The target is an antibiotic biosynthesis monooxygenase from Nocardiopsis.

Target sequence: MAAETTTQRFAYVLTLQFPMGGMNHFISEATGILDVPTGHSRHVVYQEIRQSMINQAHRQGPAGPPSTIFFDLAPDTL

Starting antibody Fv, with heavy (HC) and light (LC) chains each numbered sequentially: VH: QVQLVQSGAEVKKPGASVKVSCKASGYYLEDYNLNWVRQATGQGLEWMGGMDPEDGATGYAQKFQGRVTMTTNTAISTAYMELSSLRSEDTAVYYCVRVQYEPEGRRLHLSLDPWGQGTLVTVSS VL: QSVLTQPPSASGTPGQRVTISCSGSSSNIGRHSVSWYQQLPGTAPKLLIYSNNKRPSGVPDRFSGSKSGTSASLAIGGLQSEDEADYYCAAEDSSSPAYQVFGGGTRLTVL

Here is the predicted structure of the unmutated complex.
């Protein structure tokens, strides 16, 4: 047995809409591949990706709480 | 300026409970997870647990399971940690701290920033 | 007992380079990044290094981090008297969800 099958590879897309004040908004999208621990919750992964995008937005300027436009997390296999 | 400001020092007797507050400013509390970490005098840092203020989900260190409750009131940007059945070994400084995630490679990497100023809880008879 | 192992103390003179080690396991440092925290006397910890080797804004470049296998290292070059503090490594641990582990801390003395 390999030293525990402790991660599984997933491809993700998360698209968030950030308010900028007034009627203005900007769209941020993250895509990538993650090695996710076996048994890790899809919801937990979503929250972690979302929080990382919020943190990135804060580094670049003011950002309010975003709305989720699209989320996909699926095994990186065909 | 992002900061966490905690309630003041407390003196408690064994068997009592304490509830420490942590007020966030400069960011929306519901946007980040929050951890609680304590430090006994002259000792290292000990993770107590964390919570997601958006939906109230919590995870506690096994050592504190059954004695700790972490809650929030996002309307006033404030988180709370309550520890019950206090003992003298619970004497420590209690910190709230914001959790951050950063992507690198195929992992999301966690760090803790900012920290609250700490709340000294003294348990003595 | 701390889950991550650090030397309890370290020392150096101004201008020298000091290295602080942090030893963990495959469930923490082996699969998760390391962060480092500086705690000046009487203050809260402050983030010093994240994602193994990255510095937040405001942290001087004489602080650097590295990771290899299940171990990590903090290096402080050009040692200054204000670097006298306690230093903690930290990582997630996969033995339970959201679990965080810390080193026991290293007290750095500047002679």
């Amino acid at each position: 047995m390999a030293a525990e099958t402790t991660t599984q590879r997933f491809a993700y897309v998360l698209t968030l809409q950030f308010p900028m004040g007034g009627m203005n908004h900007f769209i941020s999208e993250a895509t990538g591949i993650l090695d996710v621990p076996t048994g890790h919750s899809r919801h937990v992964v979503y929250q972690e990706i979302r929080q990382s995008m919020i943190n990135q937005a804060h580094r670049q300027g003011p950002a309010g709480p975003p709305s989720t436009i699209f989320f996909d997390l699926a095994p990186d296999t065909l | 300026q992002v900061q966490l400001v905690q309630s003041g020092a407390e003196v408690k007797k064994p068997g009592a409970s304490v509830k420490v507050s942590c007020k966030a400013s400069g960011y929306y509390l519901e946007d980040y997870n929050l951890n609680w970490v304590r430090q006994a005098t002259g000792q290292g840092l000990e993770w107590m647990g964390g919570m997601d203020p958006e939906d109230g989900a919590t995870g506690y260190a096994q050592k504190f399971q059954g004695r700790v409750t972490m809650t929030t009131n996002t309307a006033i940007s404030t988180a709370y940690m309550e520890l019950s059945s206090l003992r003298s070994e619970d004497t420590a400084v209690y910190y709230c701290v914001r959790v951050q995630y950063e992507p690198e490679g195929r992992r999301l990497h966690l760090s803790l920033d900012p920290w609250g100023q700490g709340t000294l809880v003294t348990v003595s008879s | 007992q701390s889950v991550l192992t650090q030397p309890p103390s370290a020392s150096g003179t101004p201008g020298q380079r000091v290295t602080i080690s942090c030893s963990g396991s495959s469930s923490n440092i082996g699969r998760h990044s390391v962060s480092w925290y500086q705690q000046l006397p009487g203050t809260a910890p402050k983030l010093l290094i994240y994602s193994n080797n990255k510095r937040p804004s405001g942290v001087p470049d004489r602080f650097s981090g590295s990771k290899s296998g299940t171990s990590a290292s903090l290096a402080i070059g050009g040692l200054q008297s204000e670097d006298e503090a306690d230093y903690y490594c930290a990582a997630e641990d996969s033995s339970s969800p959201a679990y965080q582990v810390f080193g026991g801390g290293t007290r750095l003395t500047v002679l």

All structures and outcomes here come from computational prediction, not from measurement.

## Mutant 1

HC Tyr28Met/Asn33Arg/Asp55Asn underperforms the starting design, our first baseline, in silico. The methionine still lies against target Pro65 but misses Gly64, which the flat tyrosine ring also covers. HC Arg33 gives up the hydrogen bond to target Gln51, and HC Asn55 loses the one to target His43. Any of these losses could be responsible, and none of the mutations is kept.

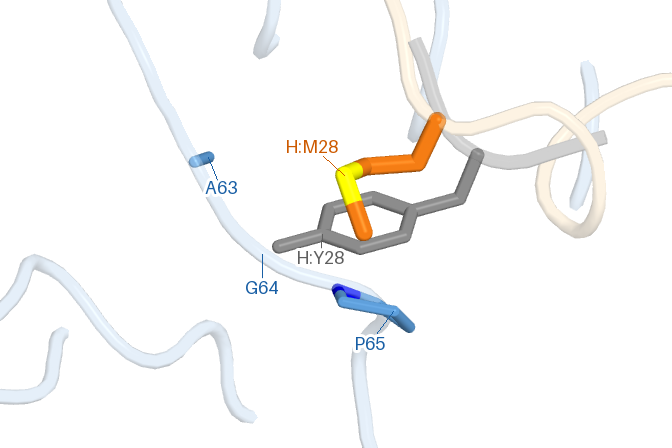
HC Tyr28Met beside target Ala63, Gly64 and Pro65, with the old side chain in gray, the new one in orange and target residues in blue. These views use one predicted model apiece and draw its polar contacts as dashes; the text counts only contacts that most of the models share.

## Mutant 2

HC Gln100Asn scores far below the baseline. The glutamine only grazes target Asn55, yet with a side chain one methylene shorter, the antibody can no longer be placed reliably on the target. So slight a contact does not explain the result; the glutamine may help shape CDR-H3.

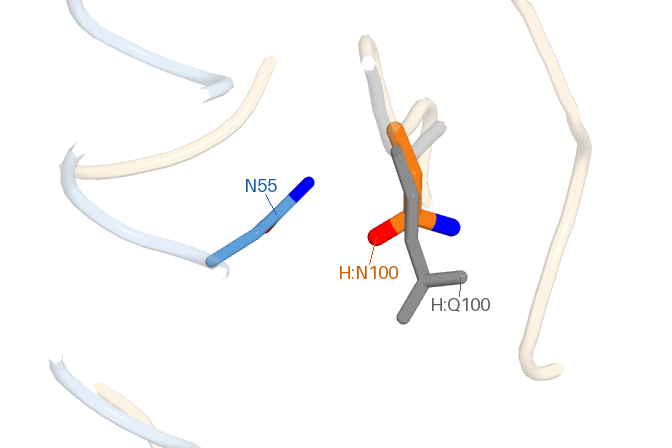
HC Gln100Asn next to target Asn55.

## Mutant 3

HC Leu108Ser is expected to reduce affinity sharply. The leucine rests against target Leu34, Glu48 and Ile49, whereas the serine mutant has no dependable binding mode. A small, polar side chain is probably a poor cover for this largely hydrophobic patch.

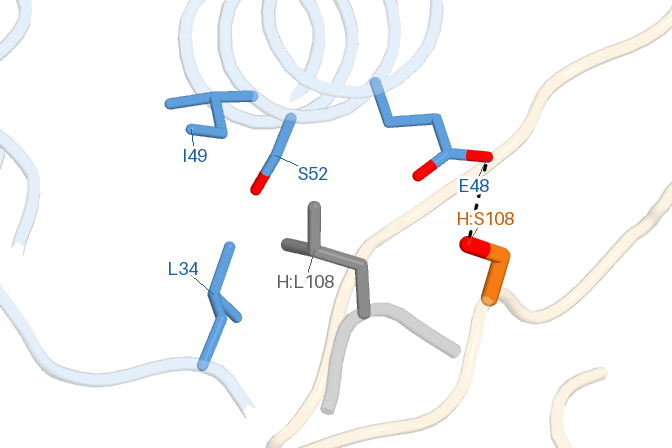
HC Leu108Ser with target Leu34, Glu48, Ile49 and Ser52.

## Mutant 4

With HC Tyr101Arg/Arg106Glu/Leu108Met, the modelled interaction gets much weaker. In the baseline, HC Tyr101 lies along the target helix at Glu48, Gln51 and Ser52. HC Arg106 runs beside target Arg9, Ile33, Leu34 and Asp35, and HC Leu108 spans strand and helix. The mutant's placement is too uncertain to read new contacts from, and the blame cannot be divided among the mutations. The starting design remains the baseline.

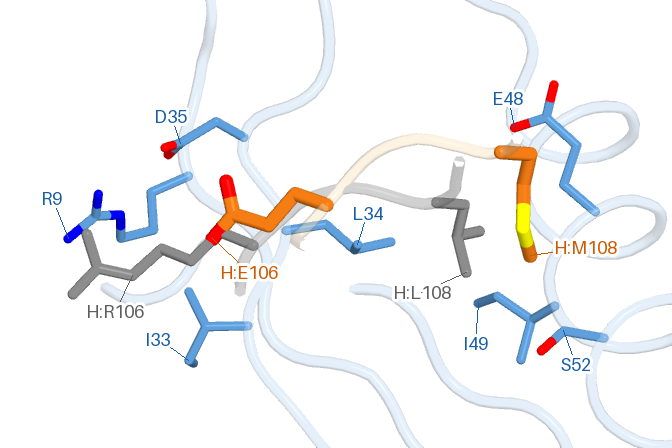
HC Arg106Glu/Leu108Met with target residues including Arg9, Leu34, Asp35, Glu48 and Ile49.

## Mutant 5

HC Leu108Ile outperforms the baseline in silico and is carried forward. Isoleucine meets the same target residues as leucine, namely Leu34, Glu48 and Ile49, so no new partner accounts for the gain. Its β-branch may fit the patch better or steady the loop while preserving the hydrophobic character that serine lacks.

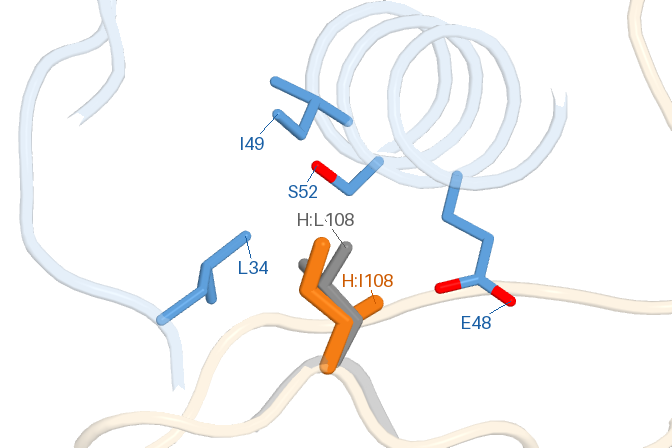
HC Leu108Ile with target Leu34, Glu48, Ile49 and Ser52.

## Mutant 6

HC Tyr101His is expected to be a much weaker binder than the new baseline. The contacts do not show why. Histidine retains the packing against target Glu48, Gln51 and Ser52 and adds a hydrogen bond to Gln51. Further hydrogen bonds appear from HC Asp52 to target Gln47 and from HC Gln100 to target Asn55. Perhaps tyrosine's larger, less polar ring is worth more than these bonds, which must compete with water.

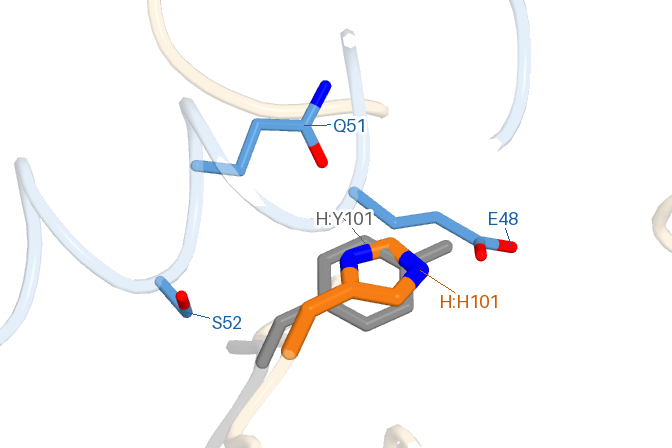
HC Tyr101His against target Glu48, Gln51 and Ser52.

## Mutant 7

HC Gly105Tyr scores below the baseline. Glycine just brushes target Ile33, and tyrosine finds no lasting partner despite its size. HC Arg106 also loses its contact with target Leu34, and HC Asp31 its salt bridge to target Arg50. The loop may depend on a backbone conformation that comes more easily to glycine, which is retained.

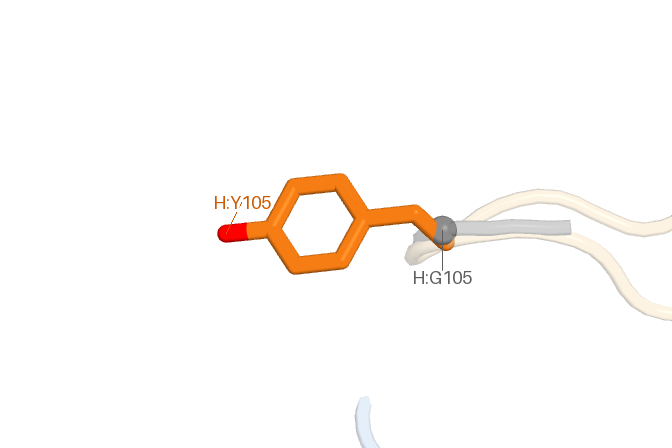
HC Gly105Tyr, with no target residue near enough to be drawn.

## Mutant 8

HC Tyr32Gln leaves the modelled interaction essentially unchanged. Tyrosine sits against target Ile54 and Asn55 and hydrogen-bonds to the latter. Glutamine instead bonds to the backbone of target Gln51, while HC Gln100 picks up a hydrogen bond to target Asn55. The exchange appears to balance out, and the baseline keeps its tyrosine.

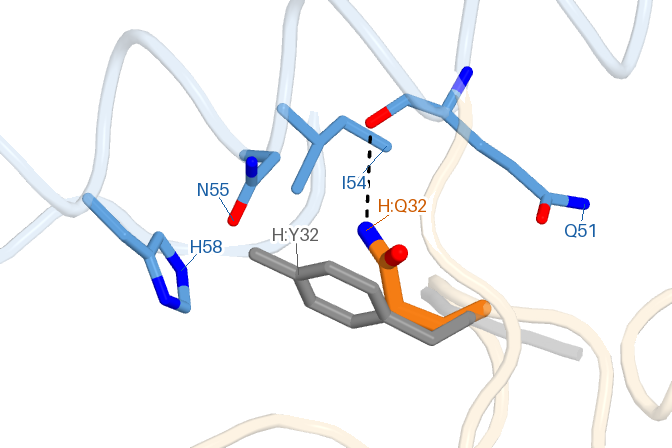
HC Tyr32Gln with target Gln51, Ile54, Asn55 and His58.

## Mutant 9

HC Pro103Ile is expected to enhance affinity greatly, and it joins the baseline. Proline only skims target Ser52 and Gln56, whereas isoleucine settles onto Ile49 and Ser52. The likely benefit is a hydrophobic side chain that reaches the helix, although releasing proline's backbone constraint may also help. Elsewhere, HC Glu30 gains contact with target Pro65, HC Ile108 loses contact with target Ile49, and HC Glu54 loses its salt bridge to target Arg50.

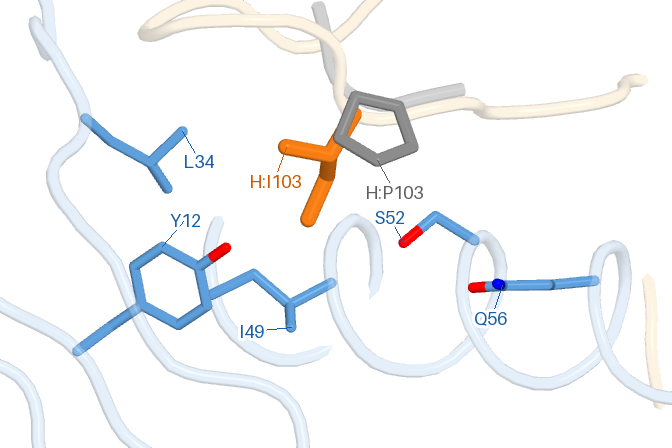
HC Pro103Ile among target Tyr12, Leu34, Ile49, Ser52 and Gln56.

## Mutant 10

HC Asn33Asp with LC His32Tyr/Glu92Arg scores above the baseline, and all three mutations are carried forward. LC Glu92 holds a negative charge near target Glu48, and arginine turns that likely repulsion into a salt bridge. HC Asp33 preserves the asparagine's hydrogen bonding to target Gln51. LC Tyr32 lightly touches target Pro37, where histidine has no consistent contact. The charge reversal is the most plausible contributor, but it is not tested alone.

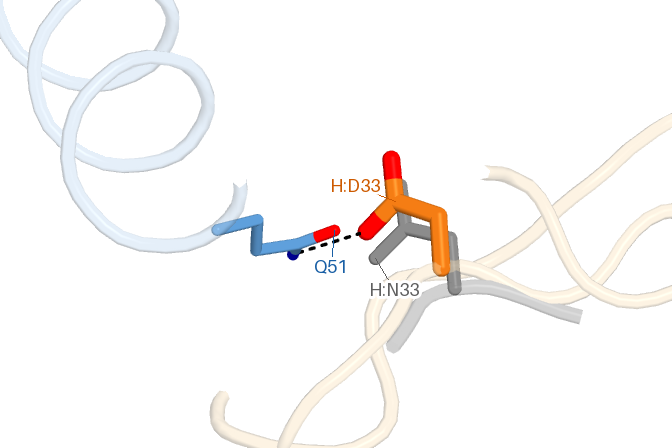
HC Asn33Asp beside target Gln51.

## Mutant 11

HC Asp31His with LC Arg31Ile/Pro97Tyr scores about level with the baseline. HC His31 adds target Pro66 to the existing contacts with Ile54 and Pro65, and HC Glu54 regains its salt bridge to target Arg50. LC Ile31 trades glancing contacts with target Thr5 and Thr7 for an equally faint approach to Glu4. LC Tyr97 leans on target His40, as proline does. The effects may be small or may cancel, and the mutations are not kept.

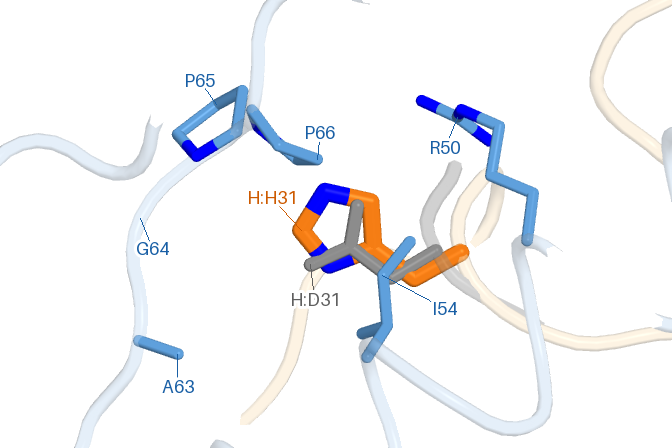
HC Asp31His with target residues including Arg50, Ile54, Pro65 and Pro66.

## Mutant 12

LC Ser26Pro is expected to make little difference to affinity. Neither serine nor proline engages the target consistently from this CDR-L1 position, which probably explains the indifference. Serine stays.

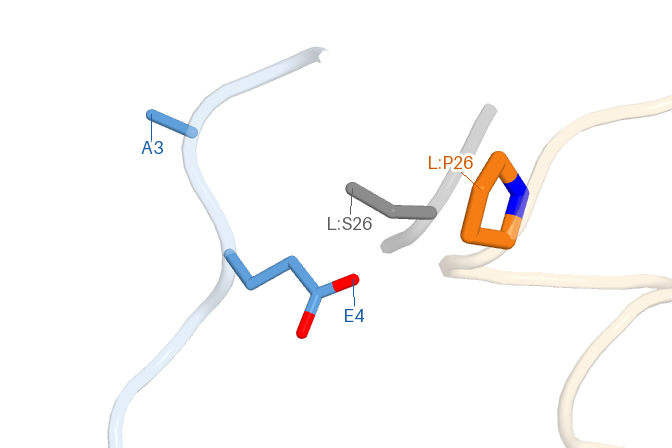
LC Ser26Pro with target Ala3 and Glu4.

## Mutant 13

In silico, HC Arg106Lys performs much like the baseline and is not adopted. Lysine loses target Leu34 but still lies against Arg9, Ile33 and Asp35, with its positive charge still near Arg9. The main-chain hydrogen bond to the backbone of target Asp35 also survives, suggesting that either long, basic side chain can support this pairing with the strand.

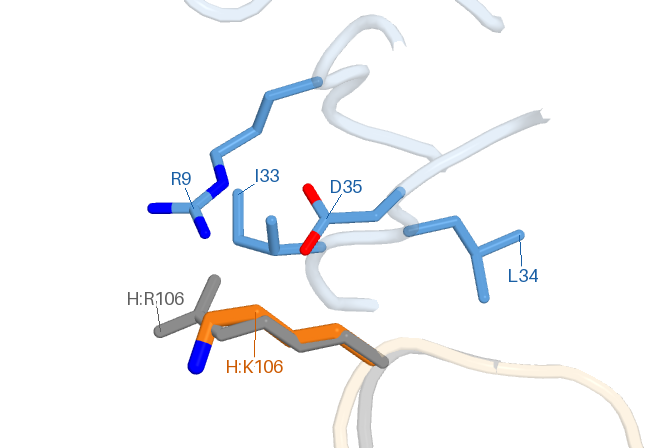
HC Arg106Lys alongside target Arg9, Ile33, Leu34 and Asp35.

## Mutant 14

HC Tyr28Trp/Asp33His with LC Arg92Glu underperforms the baseline by a wide margin in silico. Tryptophan adds target Ala63 to the contacts with Gly64 and Pro65. HC His33 still hydrogen-bonds to target Gln51 but loses the backbone bond, and LC Glu92 replaces the salt bridge to target Glu48 with like charges.

The surroundings shift too. HC Asp52 takes over target Gln47 from HC Glu54, which pairs with target Arg50, and HC Glu102 bonds to target Asn55. HC Asp55 loses target His43, and HC Tyr101 loses target Ser52. Renewed repulsion probably contributes, but its effect cannot be separated from the HC mutations. All three are dropped.

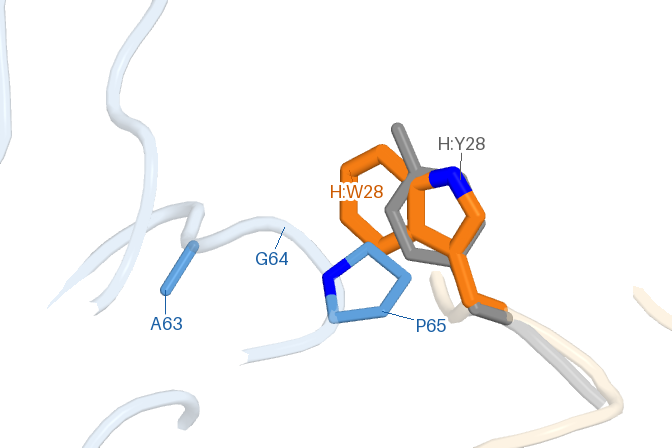
HC Tyr28Trp beside target Ala63, Gly64 and Pro65.

## Mutant 15

HC Tyr101Gly makes the modelled interaction far weaker. The ring's packing against target Glu48, Gln51 and Ser52 gives way to marginal contacts with Gln51, Ser52 and Asn55. HC Tyr32 shifts its packing from target Asn55 to Gln51, HC Asp33 loses its backbone hydrogen bond to target Gln51, and HC Asp52 gains a bond to target Gln47. Together with the histidine result, this suggests that the helix needs the broad surface tyrosine supplies.

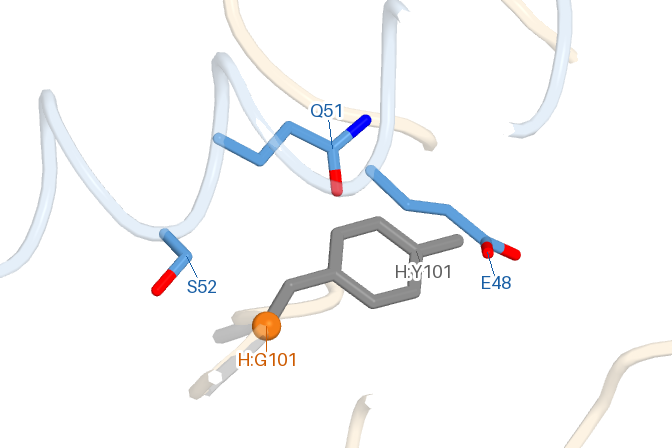
HC Tyr101Gly against target Glu48, Gln51 and Ser52.

## The final design

The best design combines HC Asn33Asp/Pro103Ile/Leu108Ile with LC His32Tyr/Glu92Arg. Its interface is confidently predicted, and it is expected to be a much stronger binder than the starting Fv.

Final sequence: VH: QVQLVQSGAEVKKPGASVKVSCKASGYYLEDYDLNWVRQATGQGLEWMGGMDPEDGATGYAQKFQGRVTMTTNTAISTAYMELSSLRSEDTAVYYCVRVQYEIEGRRIHLSLDPWGQGTLVTVSS VL: QSVLTQPPSASGTPGQRVTISCSGSSSNIGRYSVSWYQQLPGTAPKLLIYSNNKRPSGVPDRFSGSKSGTSASLAIGGLQSEDEADYYCAARDSSSPAYQVFGGGTRLTVL

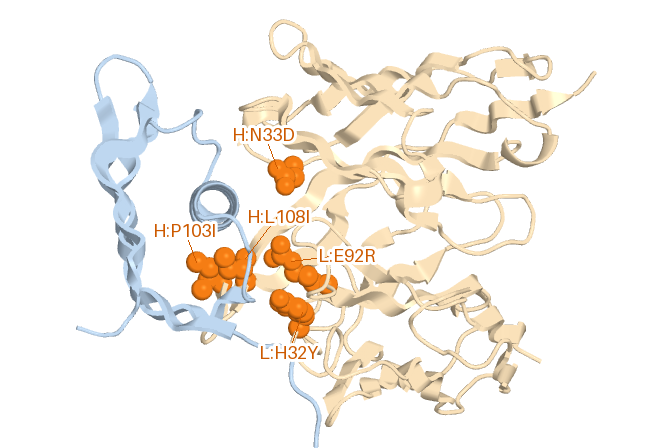
The final complex, with the target in pale blue, the antibody in pale orange and side chains that differ from the start as orange spheres.

## What this target wants

The predictions favor a CDR-H3 that covers both the target helix around Glu48 to Ser52 and the strand from Ile33 to Asp35. They prefer tyrosine at HC 101 and isoleucine at HC 103 and 108. At HC 106, either arginine or lysine supports backbone pairing with target Asp35. HC Gln100 and Gly105 are worth preserving despite their sparse contacts, possibly for loop shape.

Around this core, the favored design has HC Tyr28 against target Gly64 and Pro65, HC Asp33 bonded to target Gln51, HC Asp55 bonded to target His43, and a positive LC Arg92 opposite target Glu48. These preferences are less certain because they come from combined mutations.

The predictions argue against shrinking HC Tyr101, shortening HC Gln100, adding bulk at HC 105, or putting a small polar residue at HC 108, and probably against an acidic residue facing target Glu48. Extra hydrogen bonds alone do not guarantee a gain, and the clearest computed improvements come from aliphatic side chains in CDR-H3.